Substitutions in an antibody Fv directed at a Caudoviricetes virion structural protein

The site on this virion structural protein, from an unclassified member of the Caudoviricetes, posed a problem of mixed chemistry. Acidic side chains, which are costly to bury without a countercharge or hydrogen bond donor, lay among aromatic residues and cysteines that suit close nonpolar packing.

Target sequence: MYFGNFENEQDVISEFGLTNGELDNATILFAWYEYEDYSGSAFVLFERDGKYYEVHGSHCSCYGLSPGSGGDNQWDPEECSVESLKKTTQNSYYLHGVRPAWEKFLASLDEQVKS

Starting Fv: VH: QVQLPESGPRLVKPSETLSLTCSVSGEFDPDERNSLTWIRQHPGKGLEWIGNILQNGFTSYSPSLKTRLTISIDTSKNQFYLRLNSATAADTAVYYCARKIFSVDYESGKRTYMAVWGQGTTVTVSS VL: DIVMTQSPLSLPVTPGEPASISCRSSQSVLDKYGRSALDWYLQKPGQSPQLLIYLASRRLSGVPDRFSGSGSGTYFTLKISRVEAEDVGVYYCMQGLQRPRTFGQGTKVEIK

Modelled complex:
């Protein structure tokens, strides 16, 4: 599921500057990026090898989620669980604009994990 | 609403640290993206951008001030800070903070963008 | 740094008449999505600046529709269709594309 300035997986790859196969064998489950006033907030949930990973990005510059002139990108996946996501996303600002869709998705994912 | 510590002009001696606080009333709405901008206005001159901070602590600084500048947030107090080290007379200005609030509805694409300004704090750097 | 140049720097107006302020950037302020990173501010006498227009043409909530912005890339115009006494002050354009974000010199609008 893709929202905002992420329309597909290629947008995630290009915005984060992924050049080393960081999404190989991964399935993006939920991806959100909003970019306004030359600032932005991004959230990506993906699955790989039966585990869930979350990625966060933020910026206050025209360079966006990757550095424009040769720094590291912000792709730093952290392993997570449905239970940890319920806690961390309850009042998170980075889901602004998509919270209803996120809550529906997370509830569906929770049912899948329990079954 | 954005507030500055405004009981009057603030006097800072050269080489000392200029420190300002911008307080935001109310809790941050999780369905809004909040950022804060620091701007200053030198006597008789126009506006100068100092830097921005997102509510998660991510910052962007004016390159000419970057080596002396720290912008930070304490989310438990809803307070934003500006520290400018090694102050000089060139730092004499009125300092403004502005809270920028952005929201978007992903289904309609409707965007709302608001800015709330503090009253400004006069800082004088003088020996 | 991107230099923002405003014209005129002083604009005496008669209430009820239109007013127009131009802003030119030393280089394009188009972002990667094709939007112009150009804002308009008003600082009324004795007050803080207030943001009127962002992305060249989008009015903030609560800004009267007599204010309109236009332009793209390097040349921008703020128009006031019918000036009111409350519209006096100094108008600034600002580019937000590159650091530092930079303001124009200001245009002082005042009643004749």
């Amino acid at each position: 599921m893709y929202f905002g300035n992420f329309e597909n997986e290629q947008d995630v790859i290009s915005e984060f500057g992924l050049t080393n196969g960081e999404l190989d064998n991964a399935t993006i489950l939920f991806a959100w990026y909003e970019y306004e006033d030359y600032s932005g907030s991004a959230f990506v949930l993906f699955e790989r090898d039966g585990k869930y990973y979350e990625v966060h990005g933020s910026h206050c510059s025209c360079y966006g989620l990757s550095p424009g002139s040769g720094g590291d990108n912000q792709w730093d996946p952290e392993e997570c669980s449905v239970e940890s996501l319920k806690k961390t996303t309850q009042n998170s600002y980075y889901l602004h604009g998509v919270r209803p869709a996120w809550e529906k998705f997370l509830a569906s994912l929770d049912e899948q994990v329990k079954s | 609403q954005v507030q500055l510590p405004e009981s009057g002009p603030r006097l800072v001696k050269p080489s000392e640290t200029l420190s300002l606080t911008c307080s935001v009333s109310g809790e941050f709405d999780p369905d809004e993206r909040n950022s804060l901008t620091w701007i200053r206005q030198h006597p008789g001159k126009g506006l100068e951008w100092i830097g921005n901070i997102l509510q998660n602590g991510f910052t962007s600084y004016s390159p000419s001030l970057k080596t002396r500048l720290t912008i930070s947030i304490d989310t438990s107090k809803n307070q934003f800070y500006l520290r400018l080290n090694s102050a000089t007379a060139a730092d004499t200005a009125v300092y403004y903070c502005a809270r920028k609030i952005f929201s978007v509805d992903y289904e309609s694409g409707k965007r709302t963008y608001m800015a709330v300004w503090g009253q400004g704090t006069t800082v004088t750097v003088s020996s | 740094d991107i230099v923002m140049t405003q014209s005129p720097l002083s604009l005496p107006v008669t209430p009820g008449e239109p007013a127009s302020i131009s802003c030119r950037s030393s280089q394009s302020v188009l972002d990667k999505y094709g939007r112009s990173a150009l804002d308009w501010y008003l600082q009324k006498p004795g007050q803080s600046p207030q943001l009127l227009i962002y992305l060249a043409s989008r009015r903030l909530s609560g800004v009267p529709d007599r204010f309109s912005g236009s332009g793209s890339g390097t040349y921008f115009t703020l128009k006031i269709s019918r000036v009111e006494a409350e519209d006096v002050g100094v108008y600034y354009c600002m580019q937000g594309l590159q650091r530092p974000r930079t303001f124009g010199q200001g245009t002082k609008v005042e009643i004749k």

All structures and effects described here came from a computational model and its assessment of the interface, and none was measured. Binder residues are marked HC (heavy chain) or LC (light chain) and numbered sequentially along each chain; unmarked residues belong to the target. Each variant was built on, and compared with, the best design so far, called the template.

1. HC Phe58→Tyr/HC Phe102→Asn/LC Asp31→Ile was predicted to diminish binding sharply. In the template, HC Phe58 in CDR-H2 lay against Ser58 and His59, HC Phe102 in CDR-H3 covered Glu34, Glu36 and His96, and LC Asp31 grazed Tyr35. The variant could not be placed reliably, so lost aromatic packing was only a possible cause.

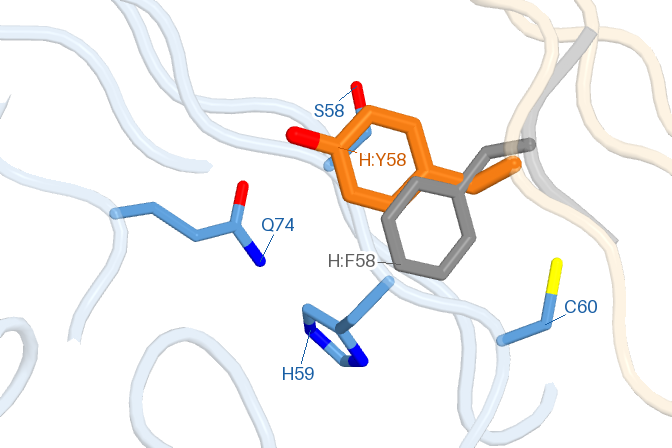
HC Phe58→Tyr, overlaid on the template pose near Ser58, His59 and Cys60, with the old side chain gray, the new one orange and target residues blue. In every panel, a dashed line is a polar contact in that particular model; only those that persist from model to model count as bonds in the text.

2. Predicted binding was much weaker with HC Leu54→Phe/HC Thr59→Trp/LC Arg35→Ser. HC Leu54 had rested on Cys60, HC Thr59 had no stable partner, and LC Arg35 had bonded to the Tyr35 backbone and paired with Glu36. No dependable pose emerged; added bulk in CDR-H2 or the missing charge in CDR-L1 could have been responsible.

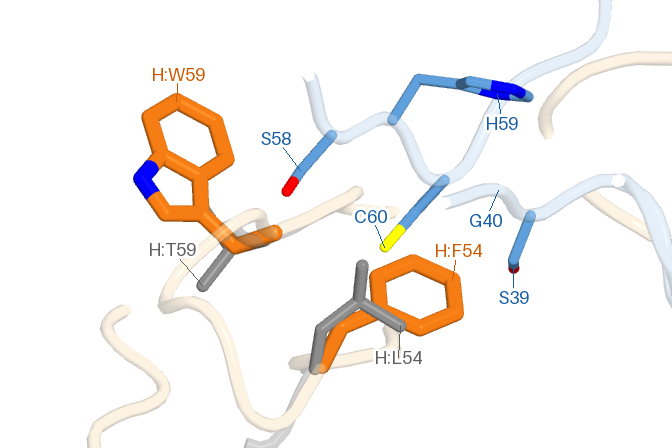
HC Leu54→Phe/HC Thr59→Trp, overlaid on the template pose near Ser39, His59 and Cys60.

3. HC Asp31→Gln/HC Arg111→Tyr/LC Ser36→His gave far weaker predicted binding. It removed the charges behind two salt bridges, HC Asp31 to Arg99 and HC Arg111 to Glu36, and enlarged LC Ser36, which had just reached Tyr38. Poorer charge pairing was a plausible cause, although the new contacts were unresolved.

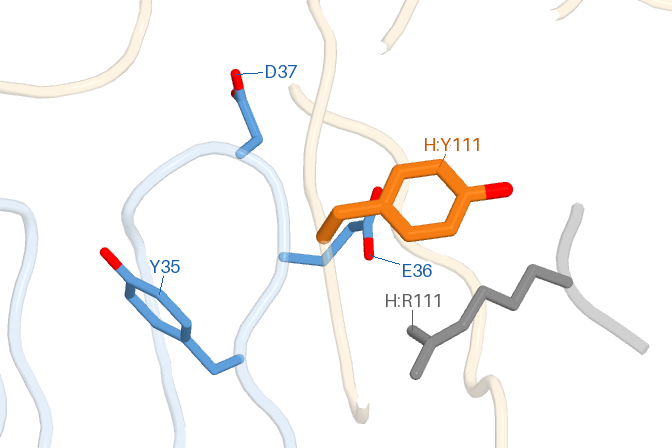
HC Arg111→Tyr, overlaid on the template pose near Tyr35, Glu36 and Asp37.

4. LC Tyr33→Asp/LC Leu38→Asn/LC Gly96→Ser was predicted to diminish binding greatly. LC Tyr33 in CDR-L1 had packed against Asn5 and Tyr35 and hydrogen bonded to Glu15, while the other two residues only brushed Tyr38. An aspartate facing Glu15 might be repelled, but the complex was too uncertain to confirm this.

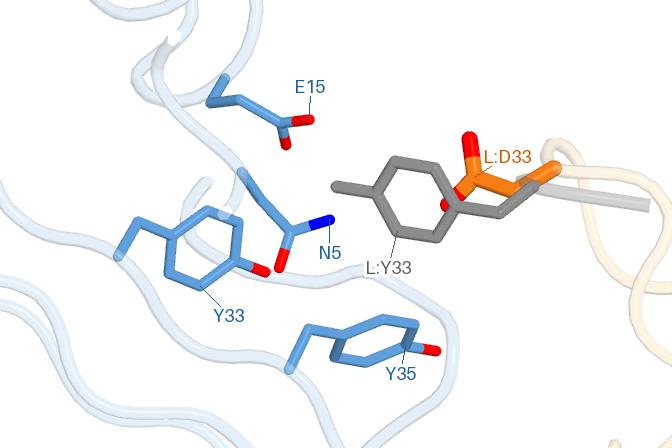
LC Tyr33→Asp, overlaid on the template pose near Asn5, Glu15 and Tyr35.

5. HC Ser60→Thr/LC Arg99→Ile was predicted to boost binding and became the template. HC Ser60 had packed against Cys60 and bonded to its backbone, and LC Arg99 in CDR-L3 had grazed Ser61; both replacements touched Cys60 only lightly. Elsewhere, HC Tyr106 gained hydrogen bonds to Trp32 and Glu34, while HC Arg33 lost its salt bridge to Glu34. The contacts at the substituted positions did not explain the gain.

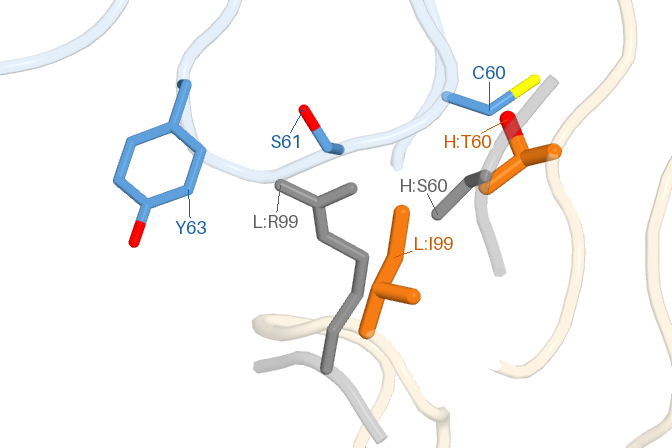
HC Ser60→Thr/LC Arg99→Ile beside Cys60, Ser61 and Tyr63.

6. With HC Asp31→Thr/HC Arg111→Lys/LC Lys32→Phe, predicted binding was much weaker. In this template HC Asp31 lay on Pro100, HC Arg111 paired with Glu34, and LC Lys32 paired with Glu15 and hydrogen bonded to the target's Tyr33. Phenylalanine could supply neither polar bond, and lysine has less reach than arginine, but without a reliable pose these explanations remained tentative.

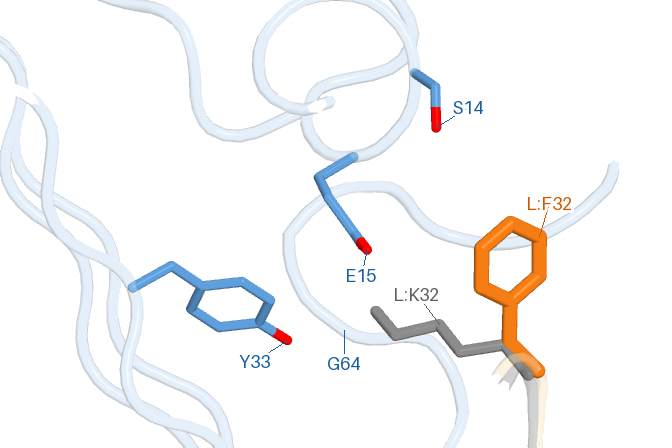
LC Lys32→Phe, overlaid on the template pose near the target's Ser14, Glu15 and Tyr33.

7. HC Tyr106→Lys/HC Glu107→Leu weakened predicted binding. HC Tyr106 in CDR-H3 had packed against Phe3 and Val98 while bonding to Trp32 and Glu34, and HC Glu107 had formed a salt bridge with Lys104. Neither replacement kept a stable contact, though HC Arg33 regained its bridge to Glu34. The patch around Phe3 and Trp32 may have suited a hydroxyl-bearing ring better than a flexible cation.

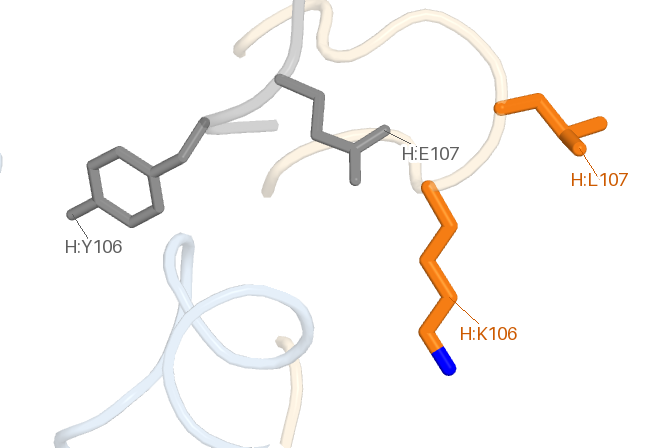
HC Tyr106→Lys/HC Glu107→Leu, with the template overlaid on the variant pose and no target residue near enough to draw.

8. HC Glu107→Asp/LC Tyr33→His strengthened predicted binding, and both substitutions were carried forward. LC His33 kept the hydrogen bond to Glu15 but gave up packing against Asn5 and Tyr35. HC Asp107 lost the bridge to Lys104, which therefore appeared dispensable. The benefit may have arisen indirectly in CDR-H1, where HC Phe28 met Tyr93, HC Asp29 gained a backbone hydrogen bond to His96, and HC Arg33 exchanged packing against His96 for Trp32.

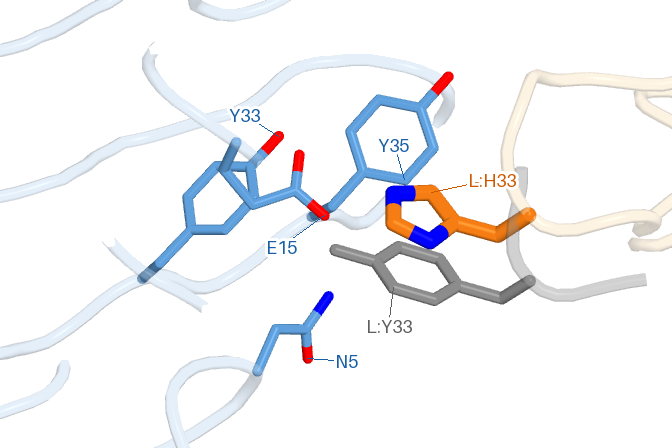
LC Tyr33→His among the target's Asn5, Glu15, Tyr33 and Tyr35.

9. Predicted binding was weaker for HC Phe28→Tyr/HC Pro30→Glu/HC Arg33→Phe. HC Tyr28 loosened the contact with Tyr93, and HC Glu30 merely grazed His96, whereas proline had packed against Arg99 and shared a backbone hydrogen bond with Gly97. HC Phe33 lay on Glu36 and His96 instead of Trp32 and Glu34, without arginine's bond to the Ser39 backbone. Neighboring bonds to His96 and Gly97 also disappeared, suggesting that CDR-H1 was less well seated.

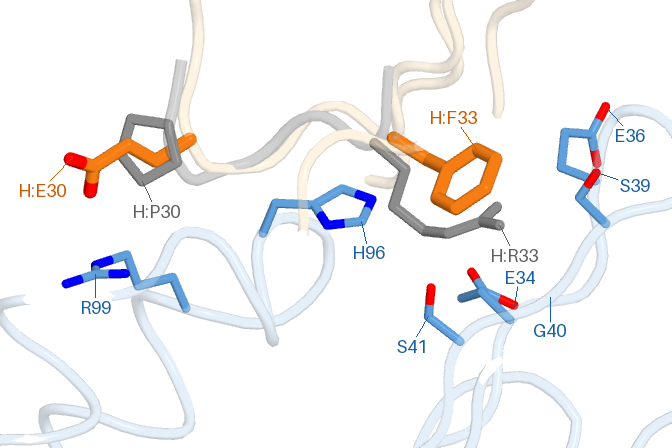
HC Pro30→Glu/HC Arg33→Phe near Glu34, Glu36, Ser39, His96 and Arg99.

10. HC Phe58→Ala/HC Val104→Ile was predicted to diminish binding severely. The ring of HC Phe58 had spanned Ser58, His59 and Cys60, whereas HC Val104 scarcely reached Glu34. The variant had no trustworthy pose. Loss of the ring seemed the likelier cause, though neither substitution was tested alone.

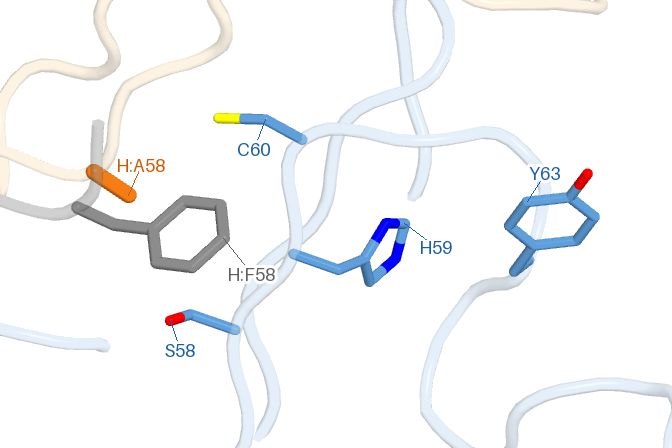
HC Phe58→Ala beside Ser58, His59, Cys60 and Tyr63.

11. HC Phe28→Gln/LC His33→Phe left predicted binding far weaker. It took away the ring that had rested on Tyr93 and the polar group that had bonded to Glu15. The new contacts could not be established, and either loss might have mattered.

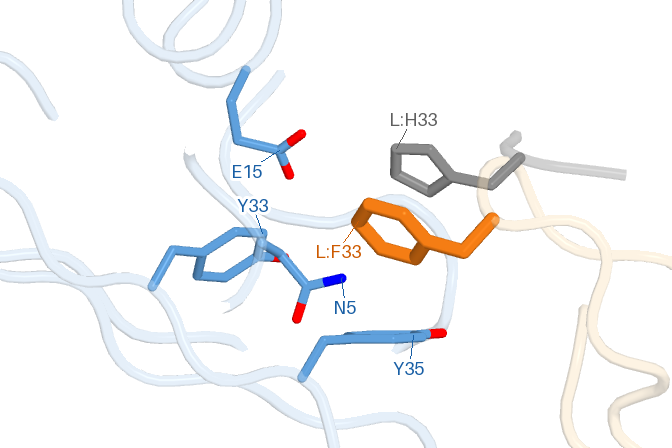
LC His33→Phe among the target's Asn5, Glu15, Tyr33 and Tyr35.

12. For LC Lys32→Asn/LC Arg101→Phe, predicted binding was much weaker. LC Arg101 in CDR-L3 had held Asp37 by a salt bridge and a bond to its backbone, packed against Tyr38 and bonded to Ser39; phenylalanine met only Ser61. LC Asn32 lost the bridge to Glu15. The binder shifted and its CDR-H1 contacts rearranged, consistent with one or both cations anchoring the pose.

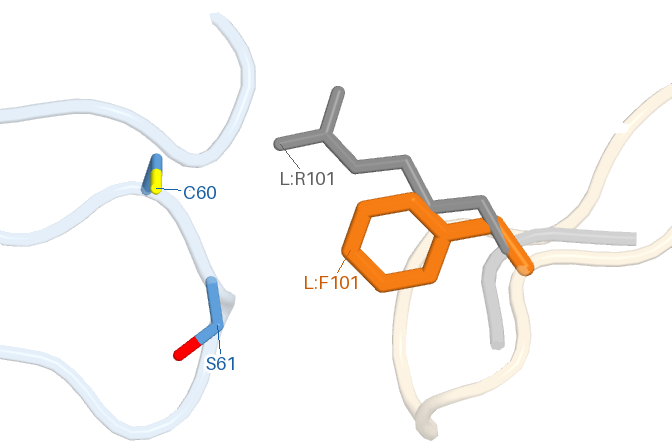
LC Arg101→Phe near Cys60 and Ser61, with the template overlaid on the variant pose.

13. For HC Asp31→Asn/LC Ser36→Ala/LC Leu97→Phe, predicted binding was stronger, and this variant became the template. LC Phe97 in CDR-L3 lost a backbone hydrogen bond to Ser61 but kept one to Cys62 and added packing against Cys62 and Tyr63. Nearby, LC Gln98 bonded to Tyr63 and LC Asp31 met Cys62. HC Asn31 still lay on Pro100, and LC Ala36 still brushed Tyr38. Fuller coverage of the cysteine-bearing loop was a reasonable explanation, although no substitution was isolated.

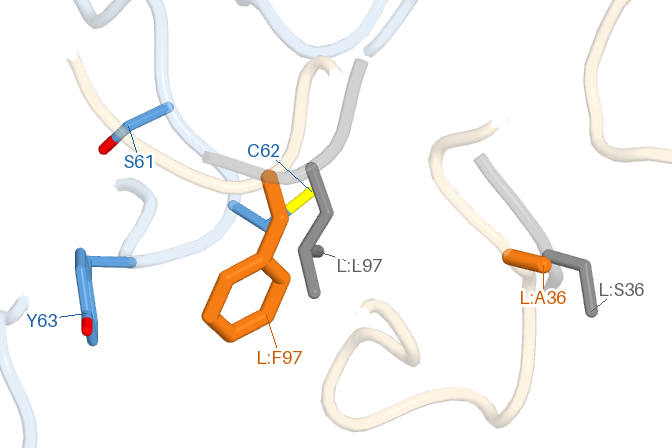
LC Ser36→Ala/LC Leu97→Phe shown with Ser61, Cys62 and Tyr63.

14. HC Lys100→Leu/LC Ala37→Thr was predicted to diminish binding greatly. HC Lys100 in CDR-H3 had formed a salt bridge with Asp37, and LC Ala37 had sat against Tyr38. No reliable complex was obtained, but leucine may have deprived Asp37 of a countercharge, and the branched threonine may have crowded Tyr38.

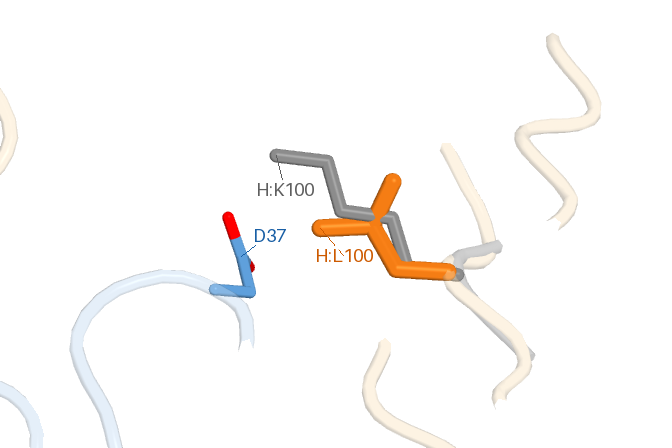
HC Lys100→Leu, overlaid on the template pose near Asp37.

15. HC Phe102→Ser/LC Asp39→Glu/LC Gly96→Ala made predicted binding far weaker. HC Ser102 still touched Glu36, and LC Glu39 still bonded to Tyr38 near the like-charged Asp37. LC Ala96 packed against Tyr38, which glycine had only skimmed. These modest changes did not readily explain so large an effect, although backbone hydrogen bonds to Tyr38, Tyr93 and His96 were lost elsewhere.

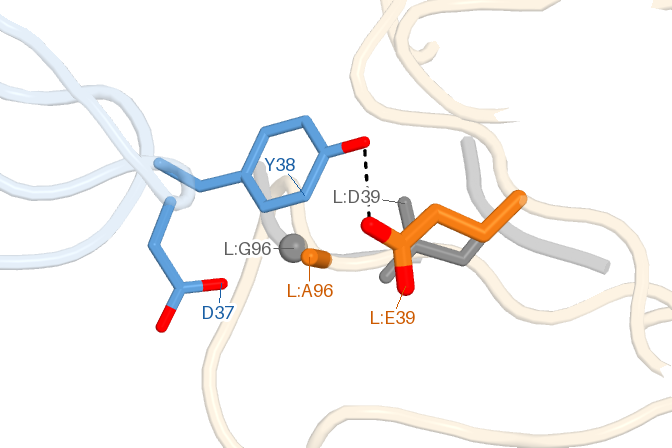
LC Asp39→Glu/LC Gly96→Ala beside Asp37 and Tyr38.

16. HC Arg33→Lys/HC Tyr113→Ser was predicted to diminish binding sharply. HC Arg33 had lain against Trp32 and Glu34 and formed a salt bridge with Glu36. Lysine instead bonded to Ser39 and the Glu36 backbone and packed against Glu36 and His96, while HC Ser113 lost a marginal contact with Asp37. HC Asp29 and HC Gln55 also lost their bonds to His96. Positive charge alone may not have replaced arginine's broad, flat guanidinium group.

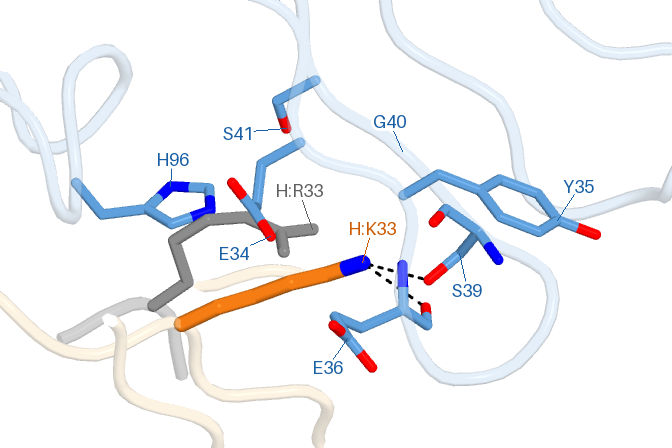
HC Arg33→Lys near Glu34, Glu36, Ser39 and His96.

17. With HC Gln55→His/LC Gly96→Asn, predicted binding was much weaker. HC Gln55 in CDR-H2 had packed against and hydrogen bonded to His96, while LC Gly96 lightly touched Tyr38, Cys60, Ser61 and Cys62. The variant could not be positioned with confidence. Serine, alanine and asparagine in place of this glycine all accompanied large losses, suggesting little room for a side chain, though each came with other substitutions.

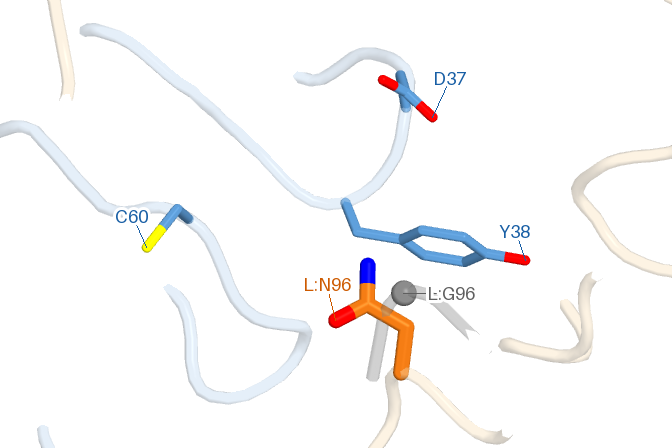
LC Gly96→Asn beside Asp37, Tyr38 and Cys60.

The best design overall was variant 13, which had a confidently modelled interface and much stronger predicted binding than the starting Fv. It carried HC Asp31→Asn/HC Ser60→Thr/HC Glu107→Asp and LC Tyr33→His/LC Ser36→Ala/LC Leu97→Phe/LC Arg99→Ile.

Final Fv: VH: QVQLPESGPRLVKPSETLSLTCSVSGEFDPNERNSLTWIRQHPGKGLEWIGNILQNGFTTYSPSLKTRLTISIDTSKNQFYLRLNSATAADTAVYYCARKIFSVDYDSGKRTYMAVWGQGTTVTVSS VL: DIVMTQSPLSLPVTPGEPASISCRSSQSVLDKHGRAALDWYLQKPGQSPQLLIYLASRRLSGVPDRFSGSGSGTYFTLKISRVEAEDVGVYYCMQGFQIPRTFGQGTKVEIK

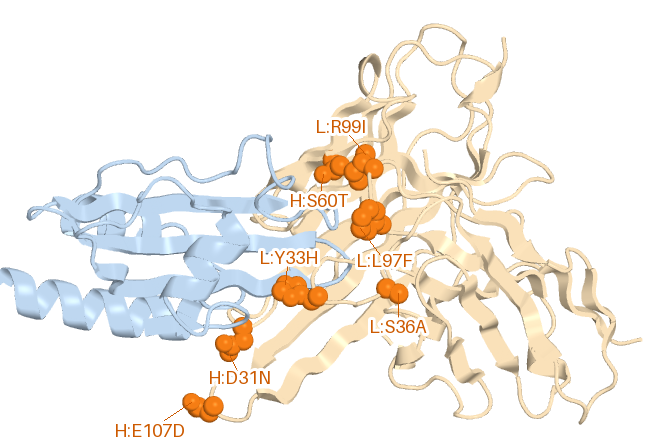
The final complex, with the target pale blue, the binder pale orange and side chains that differ from the start as orange spheres.

Because every variant combined substitutions, the preferences at single positions remained inferences. The predictions chiefly favored cations facing the target's acids: HC Lys100 and LC Arg101 at Asp37, HC Arg33 at Glu36, HC Arg111 at Glu34 and LC Lys32 at Glu15. Glu15 also appeared to suit a hydrogen-bonding ring, histidine or tyrosine, at LC position 33.

Around these charges, the predictions favored aromatic packing by HC Phe58 and LC Phe97 along the stretch from Ser58 to Tyr63, HC Phe28 on Tyr93, HC Phe102 on Glu36, and HC Tyr106 on Phe3 and Val98. HC Leu54, HC Thr60 and LC Ile99 supplied smaller packing surfaces around Cys60, while HC Pro30 and HC Gln55 held the loop containing His96. The predictions disfavored variants that removed the paired cations, exchanged interface arginines for lysine, stripped away the packing rings, or added bulk at LC Ala37 and LC Gly96 beside Tyr38.